# Reshaping a minibinder for a universal stress protein

The target is a universal stress protein from Planococcaceae, or possibly one domain of it.

Target sequence: MYQHVLVAIDGSDHSKRAAQHAIQLVEGTPQAQVTIICAVDYGKSERESNRGLTSEQIAEAARDYLAPFEDIFHQAGVRVKSVIVHGAPGPAIVSHANEHPYDIVIIGSRGLNPVQEFVLGSVSHKVAKRVKVPVLVIK

The site combines an exposed strand near the target's C-terminus with neighbouring helices and loops. Our 74-residue minibinder pairs its first strand with that strand and lays a helix alongside.

Starting binder: MSEEEKEEELLLFWTNENGNRRVARFIANGKGVVLVGTYDFDKIYFDDEPLSEEERKFLKEQLELFKRVYEKRR

A model of the two together, with the target as the first chain:
Amino acid sequence: MYQHVLVAIDGSDHSKRAAQHAIQLVEGTPQAQVTIICAVDYGKSERESNRGLTSEQIAEAARDYLAPFEDIFHQAGVRVKSVIVHGAPGPAIVSHANEHPYDIVIIGSRGLNPVQEFVLGSVSHKVAKRVKVPVLVIK
Amino acid sequence: MSEEEKEEELLLFWTNENGNRRVARFIANGKGVVLVGTYDFDKIYFDDEPLSEEERKFLKEQLELFKRVYEKRR
């Protein structure tokens, strides 16, 4: 069914569920590939929370964070690779997803308002709205 | 709750043949997966428009795929 799946990893528990869903989605499709993506905003990080870290150190931390997710796919026998993109997470993920031949994007999100059914975080909202291929949100 | 009684919500966003961004809501548990509604992205709370033939085919394929995912969790 899906051959090239993009999974957005945002550091939440929802990211693990999104990764697990991707494994099951490509089961039975041996040539399918999963790409996991993490966005790093060097300018915002330097100004707001990570003063004293270089862009190289921030990128290294992102790769270290992604390694356990790669292991989940490897243990399941699923082809995986990782991409780190730079910039604000929503726009950076949207640009990457629309510039490459992915079939579907999977992203986790939690509801912020328990009264409304479609409350999404700002990143998942931008991805769901602007990515050209189907987007599956795991809540 | 048992794993058979846990409910998961899936929101699938896609662009239909007319260029409109659409949303489908699925509820899944150990007993199955059902499509509970469809909406326009910009009208999430008040959309009751009929599905097109192409939309029905697309969502039927997605529903069957999601059912396979959740059948393995039984």

All structures and outcomes here come from computational prediction, not measurement. We change only the binder, comparing each variant with the best design so far.

## Leu65Tyr

Problem: Is the Leu65Tyr variant predicted to bind less well than the starting design?

Solution: No, about as well. On the binder's helix, leucine rests against target Tyr2 and Leu25. Tyrosine keeps both, reaches Met1 and hydrogen-bonds to the Leu25 backbone. However, binder Glu9 loses its backbone bond to target Lys139, so gains and losses may cancel. We keep leucine.

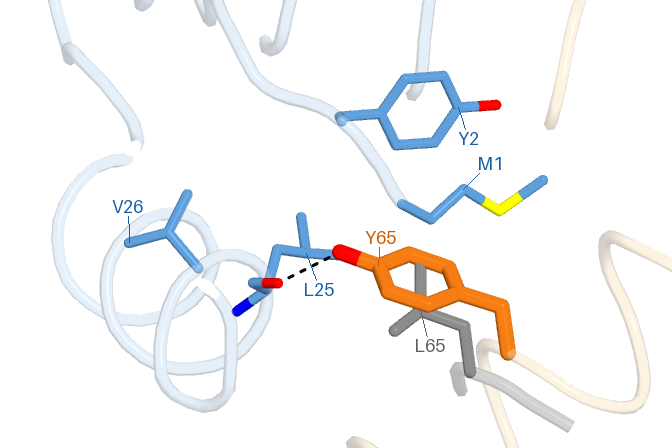
Leu65Tyr near target Met1, Tyr2 and Leu25, with the old side chain gray, the new one orange and target residues blue. Dashes in these pictures mark polar contacts in a single prediction; the text counts only contacts that most of the models share.

## Arg21Phe

Problem: Good or bad for predicted binding: Arg21Phe?

Solution: Bad. From the binder's second strand, arginine hydrogen-bonds to the backbone of target Ala128, Val131 and Val133. Phenylalanine cannot donate such bonds, which may be why this variant cannot be placed reliably on the target. Arginine stays.

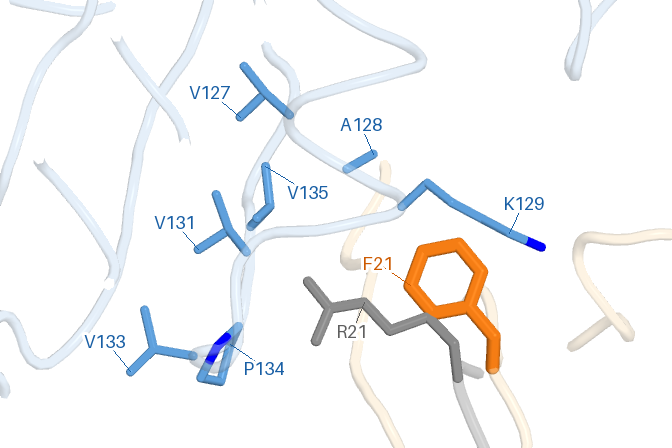
Arg21Phe near target Ala128, Val131 and Val133.

## Gln62Asn

Problem: Would you expect Gln62Asn to help the binder engage the target?

Solution: Yes, it should help greatly. Both amides on this helix touch and hydrogen-bond to target Tyr2. With the shorter asparagine, binder Leu10 also meets target Ile138, and binder Glu61 meets target Met1. Perhaps the shorter reach lets the surfaces settle closer. This becomes the best design so far.

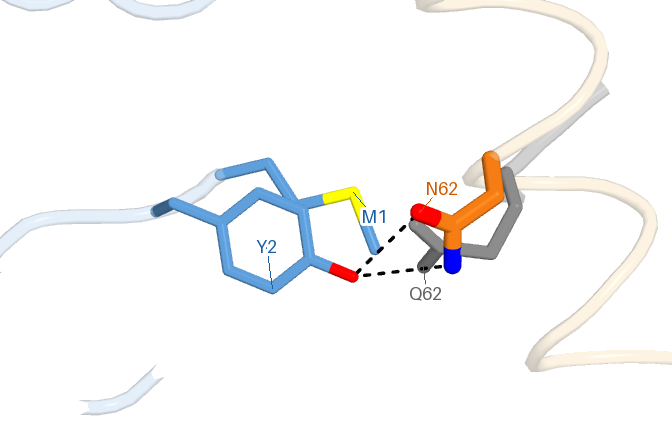
Gln62Asn beside target Met1 and Tyr2.

## Arg21Glu/Tyr70Val

Problem: Is predicted binding worse or better with Arg21Glu/Tyr70Val?

Solution: Neither; it is about the same. Glutamate gives up arginine's backbone bonds but forms a salt bridge with target Lys129. On the binder's helix, valine loses tyrosine's contact with target His21. The bridge may offset these losses, though we cannot separate the changes. Neither is kept.

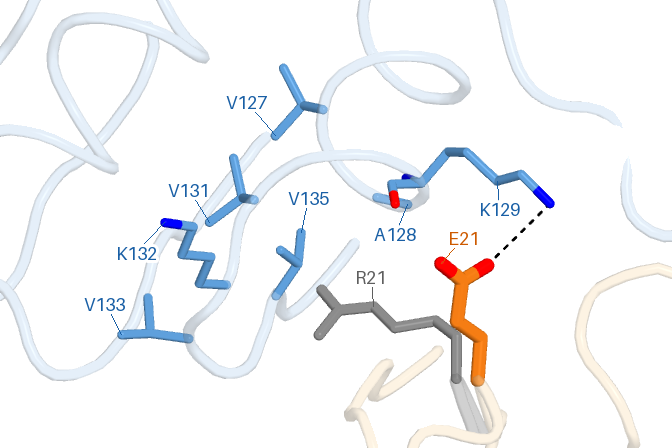
Arg21Glu near target Ala128, Lys129 and Val131.

## Tyr39Met/Arg68Tyr

Problem: In which direction does Tyr39Met/Arg68Tyr push predicted binding?

Solution: It stays roughly put. Methionine on the third strand covers target Phe118 as tyrosine did, suggesting that a ring is optional there. On the helix, Arg68 has no lasting contact, and its replacement only grazes target Glu27. We adopt neither.

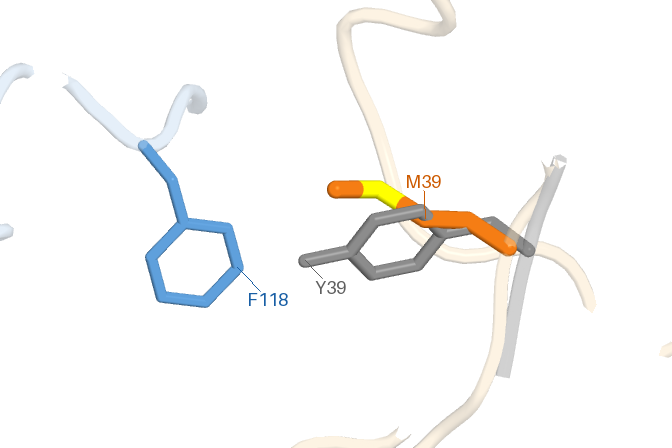
Tyr39Met beside target Phe118.

## Leu65Glu

Problem: Is the Leu65Glu variant predicted to bind less well than the best design so far?

Solution: No, about as well. Glutamate trades leucine's contacts with target Tyr2 and Leu25 for one with Met1. Since even a charge is tolerated, this helix position probably lies at a forgiving, partly exposed edge. Leucine remains.

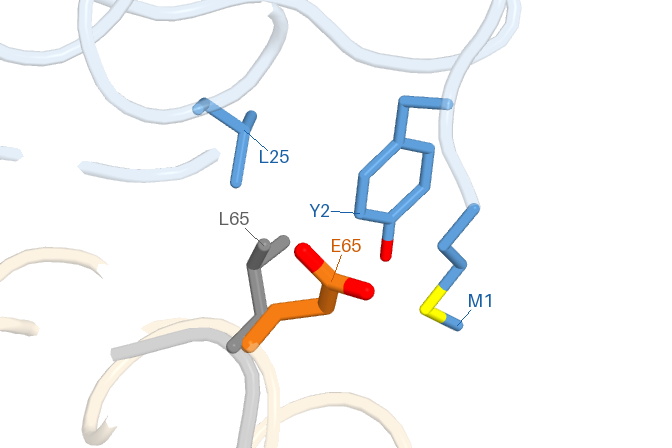
Leu65Glu near target Met1, Tyr2 and Leu25.

## Leu65Phe/Phe66Leu

Problem: Is Leu65Phe/Phe66Leu good or bad for modelled binding?

Solution: Neither. Phe65 adds target Met1 to leucine's contacts, while the smaller Leu66 leaves target Leu136 and only brushes Leu25. Binder Leu10 now reaches Leu136, possibly making up some of the lost hydrophobic cover. The pair is set aside.

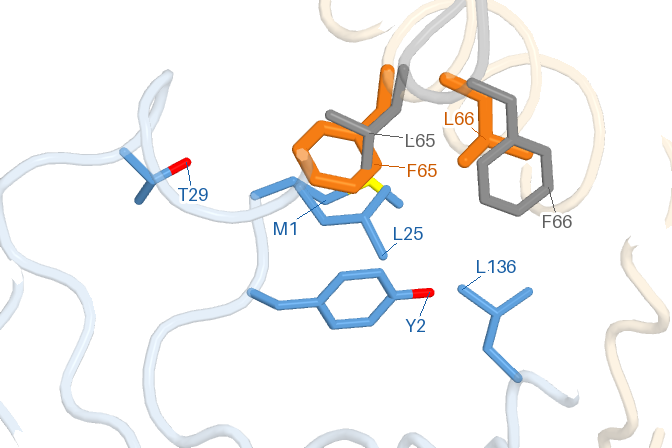
Leu65Phe/Phe66Leu near target Met1, Tyr2, Leu25 and Leu136.

## Arg21Lys/Asn62Leu

Problem: Would you expect Arg21Lys/Asn62Leu to help the binder engage the target?

Solution: No, it should hinder engagement severely, and no trustworthy bound arrangement emerges. Lysine keeps the charge but lacks arginine's broad hydrogen-bonding group for the target backbone. Leucine's side chain cannot hydrogen-bond to target Tyr2 as asparagine's does. Either change could be responsible, and both are dropped.

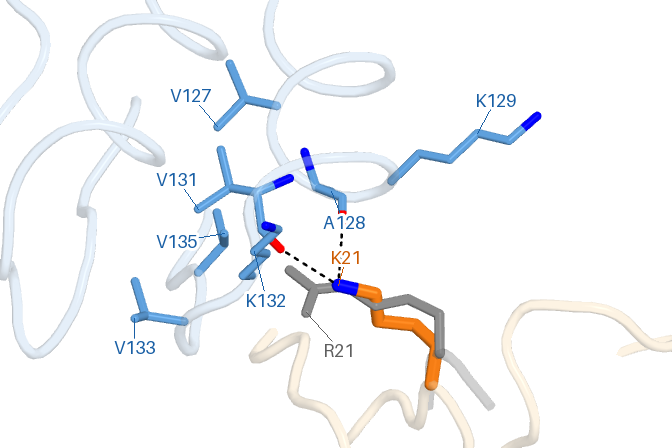
Arg21Lys near target Ala128, Val131 and Val133.

## Glu61Asp

Problem: Is predicted binding worse or better with Glu61Asp?

Solution: It is essentially unchanged. Both acids touch target Met1 from the binder's helix, so this contact seems indifferent to a slightly shorter side chain. We keep glutamate.

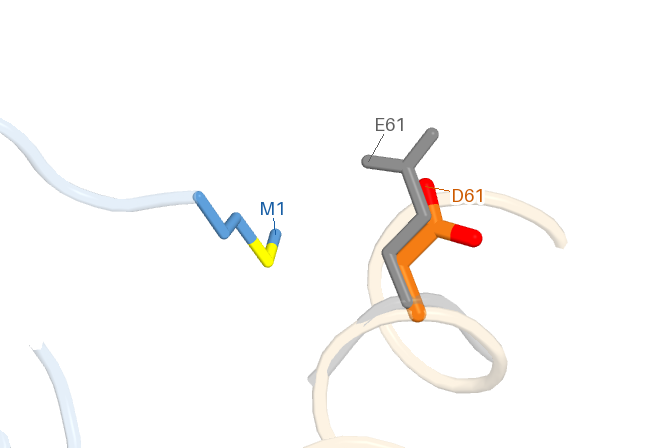
Glu61Asp beside target Met1.

## Asp42His

Problem: Which way does Asp42His move predicted binding?

Solution: Hardly anywhere. Aspartate and histidine alike only skim target Lys129 from a binder loop. The acid forms no salt bridge, so removing its charge probably costs little. Aspartate stays.

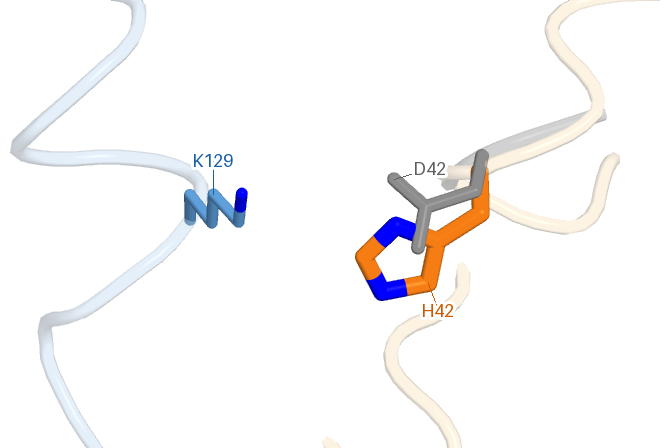
Asp42His beside target Lys129.

## Phe41Glu/Leu65Met

Problem: Is the Phe41Glu/Leu65Met variant predicted to bind less well than the best design so far?

Solution: No, about as well. Methionine preserves leucine's contacts, but glutamate in the loop abandons phenylalanine's hold on target His125, Ala128 and Lys129. Neighbours may compensate, since binder Tyr39 and Asp42 now hydrogen-bond to His125. Neither change goes forward.

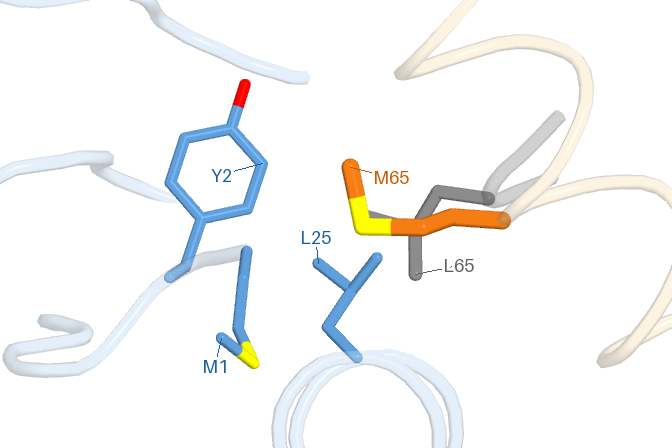
Leu65Met near target Met1, Tyr2 and Leu25.

## Asn62Phe

Problem: Good or bad for predicted binding: Asn62Phe?

Solution: Very bad. The ring touches target Tyr2 and Ile104 but forfeits the hydrogen bond to Tyr2. Binder Glu61, Leu65 and Phe66 each lose a contact too, suggesting that its bulk displaces the helix. We keep asparagine.

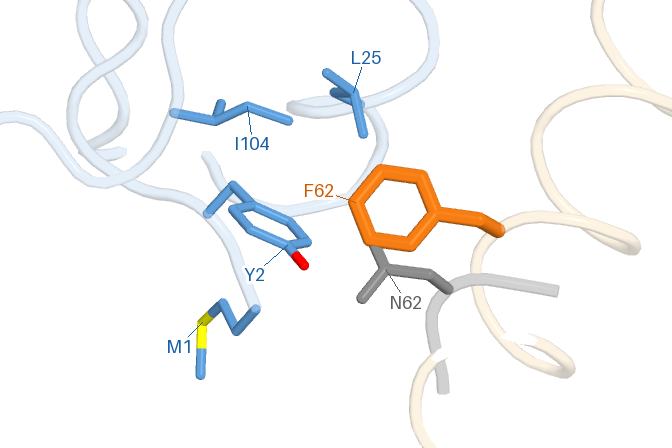
Asn62Phe near target Tyr2 and Ile104.

## Asn62Asp

Problem: Would you expect Asn62Asp to help the binder engage the target?

Solution: No, it should be a major hindrance. Aspartate still touches and hydrogen-bonds to target Tyr2, so its own contacts do not explain the drop. Elsewhere, contacts with target Met1, Ile138 and Lys139 are lost. A plausible reason is that partly burying a charge costs more than burying a similarly sized amide. Asparagine stays.

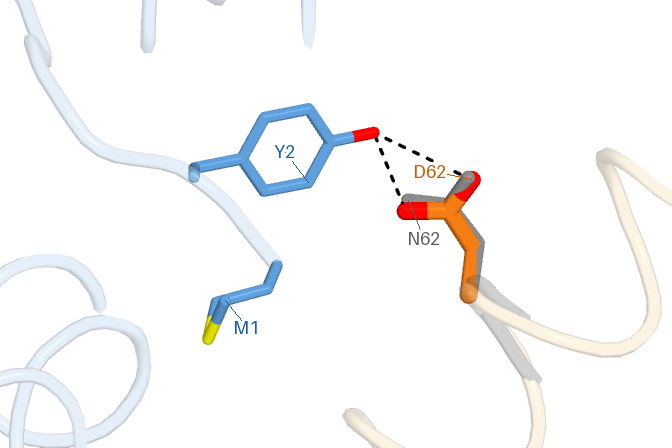
Asn62Asp beside target Met1 and Tyr2.

## Ala28Gly/Asp48Pro

Problem: Is modelled binding worse or better with Ala28Gly/Asp48Pro?

Solution: Neither, to any clear degree. Position 28 on the second strand and position 48 in a loop have no persistent target contact before or after. Contacts elsewhere shuffle without evident benefit, and we adopt neither change.

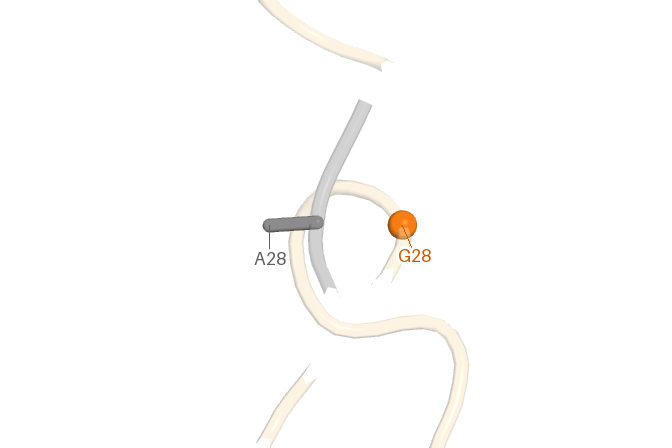
Ala28Gly, with no target residue close enough to be drawn.

## Arg21Glu/Ile44Asn

Problem: In which direction does Arg21Glu/Ile44Asn push predicted binding?

Solution: Upward. Glutamate again swaps backbone bonds for a salt bridge with target Lys129. Loop position 44 has no regular target contact as either residue, but its neighbour Tyr45 now meets target Phe118, perhaps because the loop resettles. This comparison alone cannot credit either change. Both enter the best design so far.

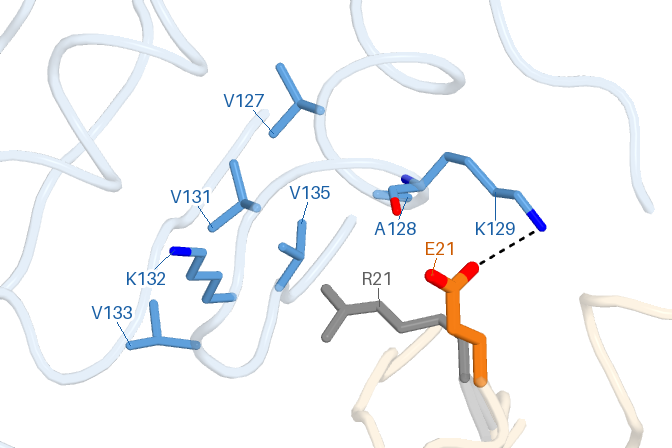
Arg21Glu near target Lys129, Val131 and Val133.

## Phe13Tyr/Arg73Ile

Problem: Is the Phe13Tyr/Arg73Ile variant predicted to bind less well than the best design so far?

Solution: Yes, less well. On the first strand, tyrosine keeps the backbone bond to target Val135 but loses phenylalanine's contact with Leu120. Binder Leu11, Tyr39 and Tyr45 also leave target Phe118, so the hydroxyl may disturb this hydrophobic patch. At the helix end, isoleucine touches target His21 and Gln24 but loses arginine's hydrogen bond to Gln24. Either change could be the cause, and neither is kept.

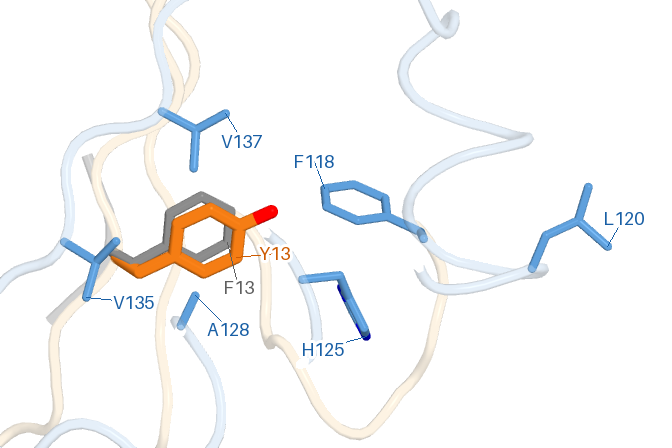
Phe13Tyr near target Phe118, Leu120, Ala128, Val135 and Val137.

## Phe58Tyr/Arg73Glu

Problem: Is Phe58Tyr/Arg73Glu good or bad for predicted binding?

Solution: Bad. On the helix, tyrosine leaves phenylalanine's partner, target Pro134, to touch Met1 and hydrogen-bond to Tyr2. Glu73 loses the bond to target Gln24. Both tested replacements of Arg73 sacrifice that bond in variants that fare worse, but neither is tested alone. We drop the pair.

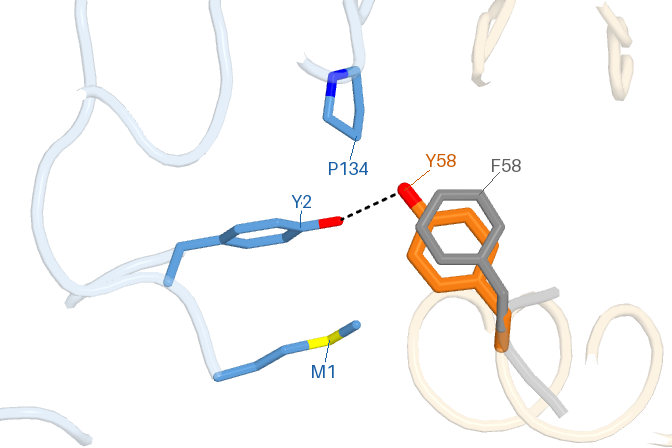
Phe58Tyr near target Met1, Tyr2 and Pro134.

## Glu21Arg

Problem: Would you expect Glu21Arg to help the binder engage the target?

Solution: Yes, it should help. The salt bridge with target Lys129 goes, and the bonds to the backbone of Ala128, Val131 and Val133 return. Arginine suits carbonyl oxygens at a helix end, and these bonds probably outweigh an exposed charge pair. We keep it. The earlier gain from Arg21Glu/Ile44Asn now points to Asn44.

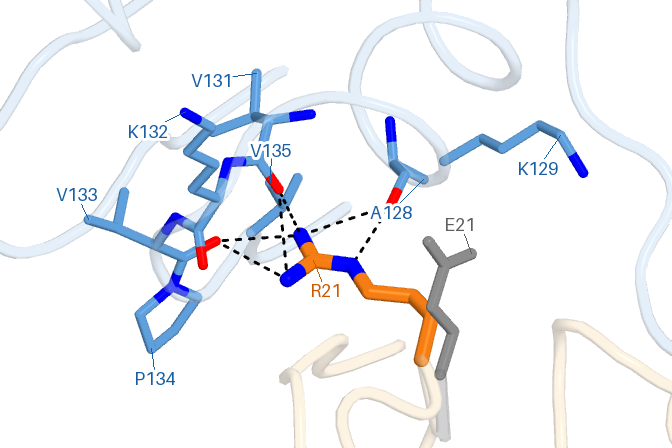
Glu21Arg near target Ala128, Lys129, Val131 and Val133.

## What this target wants from a binder

The best design overall carries Ile44Asn/Gln62Asn. It is predicted to bind far better than the start, with a confidently modelled interface.

Final binder: MSEEEKEEELLLFWTNENGNRRVARFIANGKGVVLVGTYDFDKNYFDDEPLSEEERKFLKENLELFKRVYEKRR

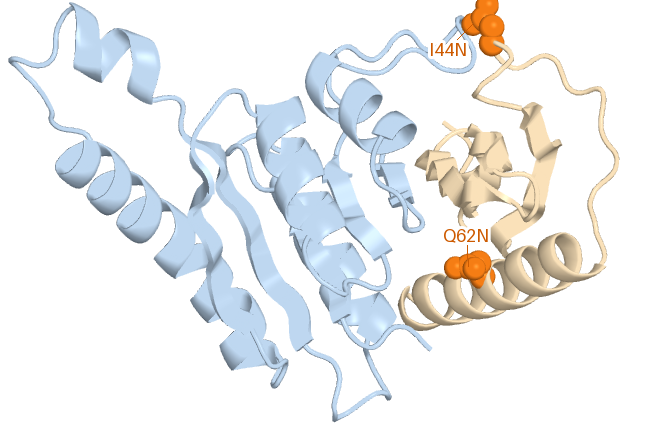
The final complex, with the target pale blue, the binder pale orange and the side chains that differ from the start as orange spheres.

The predictions favor a strand whose positions 9, 11 and 13 pair with the backbone of target Lys139, Val137 and Val135. Hydrophobic side chains surround it: binder Leu11, Tyr39 and Tyr45 cover target Phe118, while binder Leu12 and Phe66 cover target Leu136.

The clearest preferences are polar. Binder position 62 favors a short, neutral amide beside target Tyr2, so avoid an acid or a bulky ring there. Position 21 favors arginine for the target backbone; glutamate is a weaker substitute, and phenylalanine is best avoided. Position 44 favors asparagine over isoleucine, apparently indirectly.

Keeping binder Phe13, Phe58 and Arg73 looks prudent, although that evidence comes only from paired changes. Positions 42, 61 and especially 65 tolerate the substitutions tried, and extra contacts at 65 bring no predicted gain.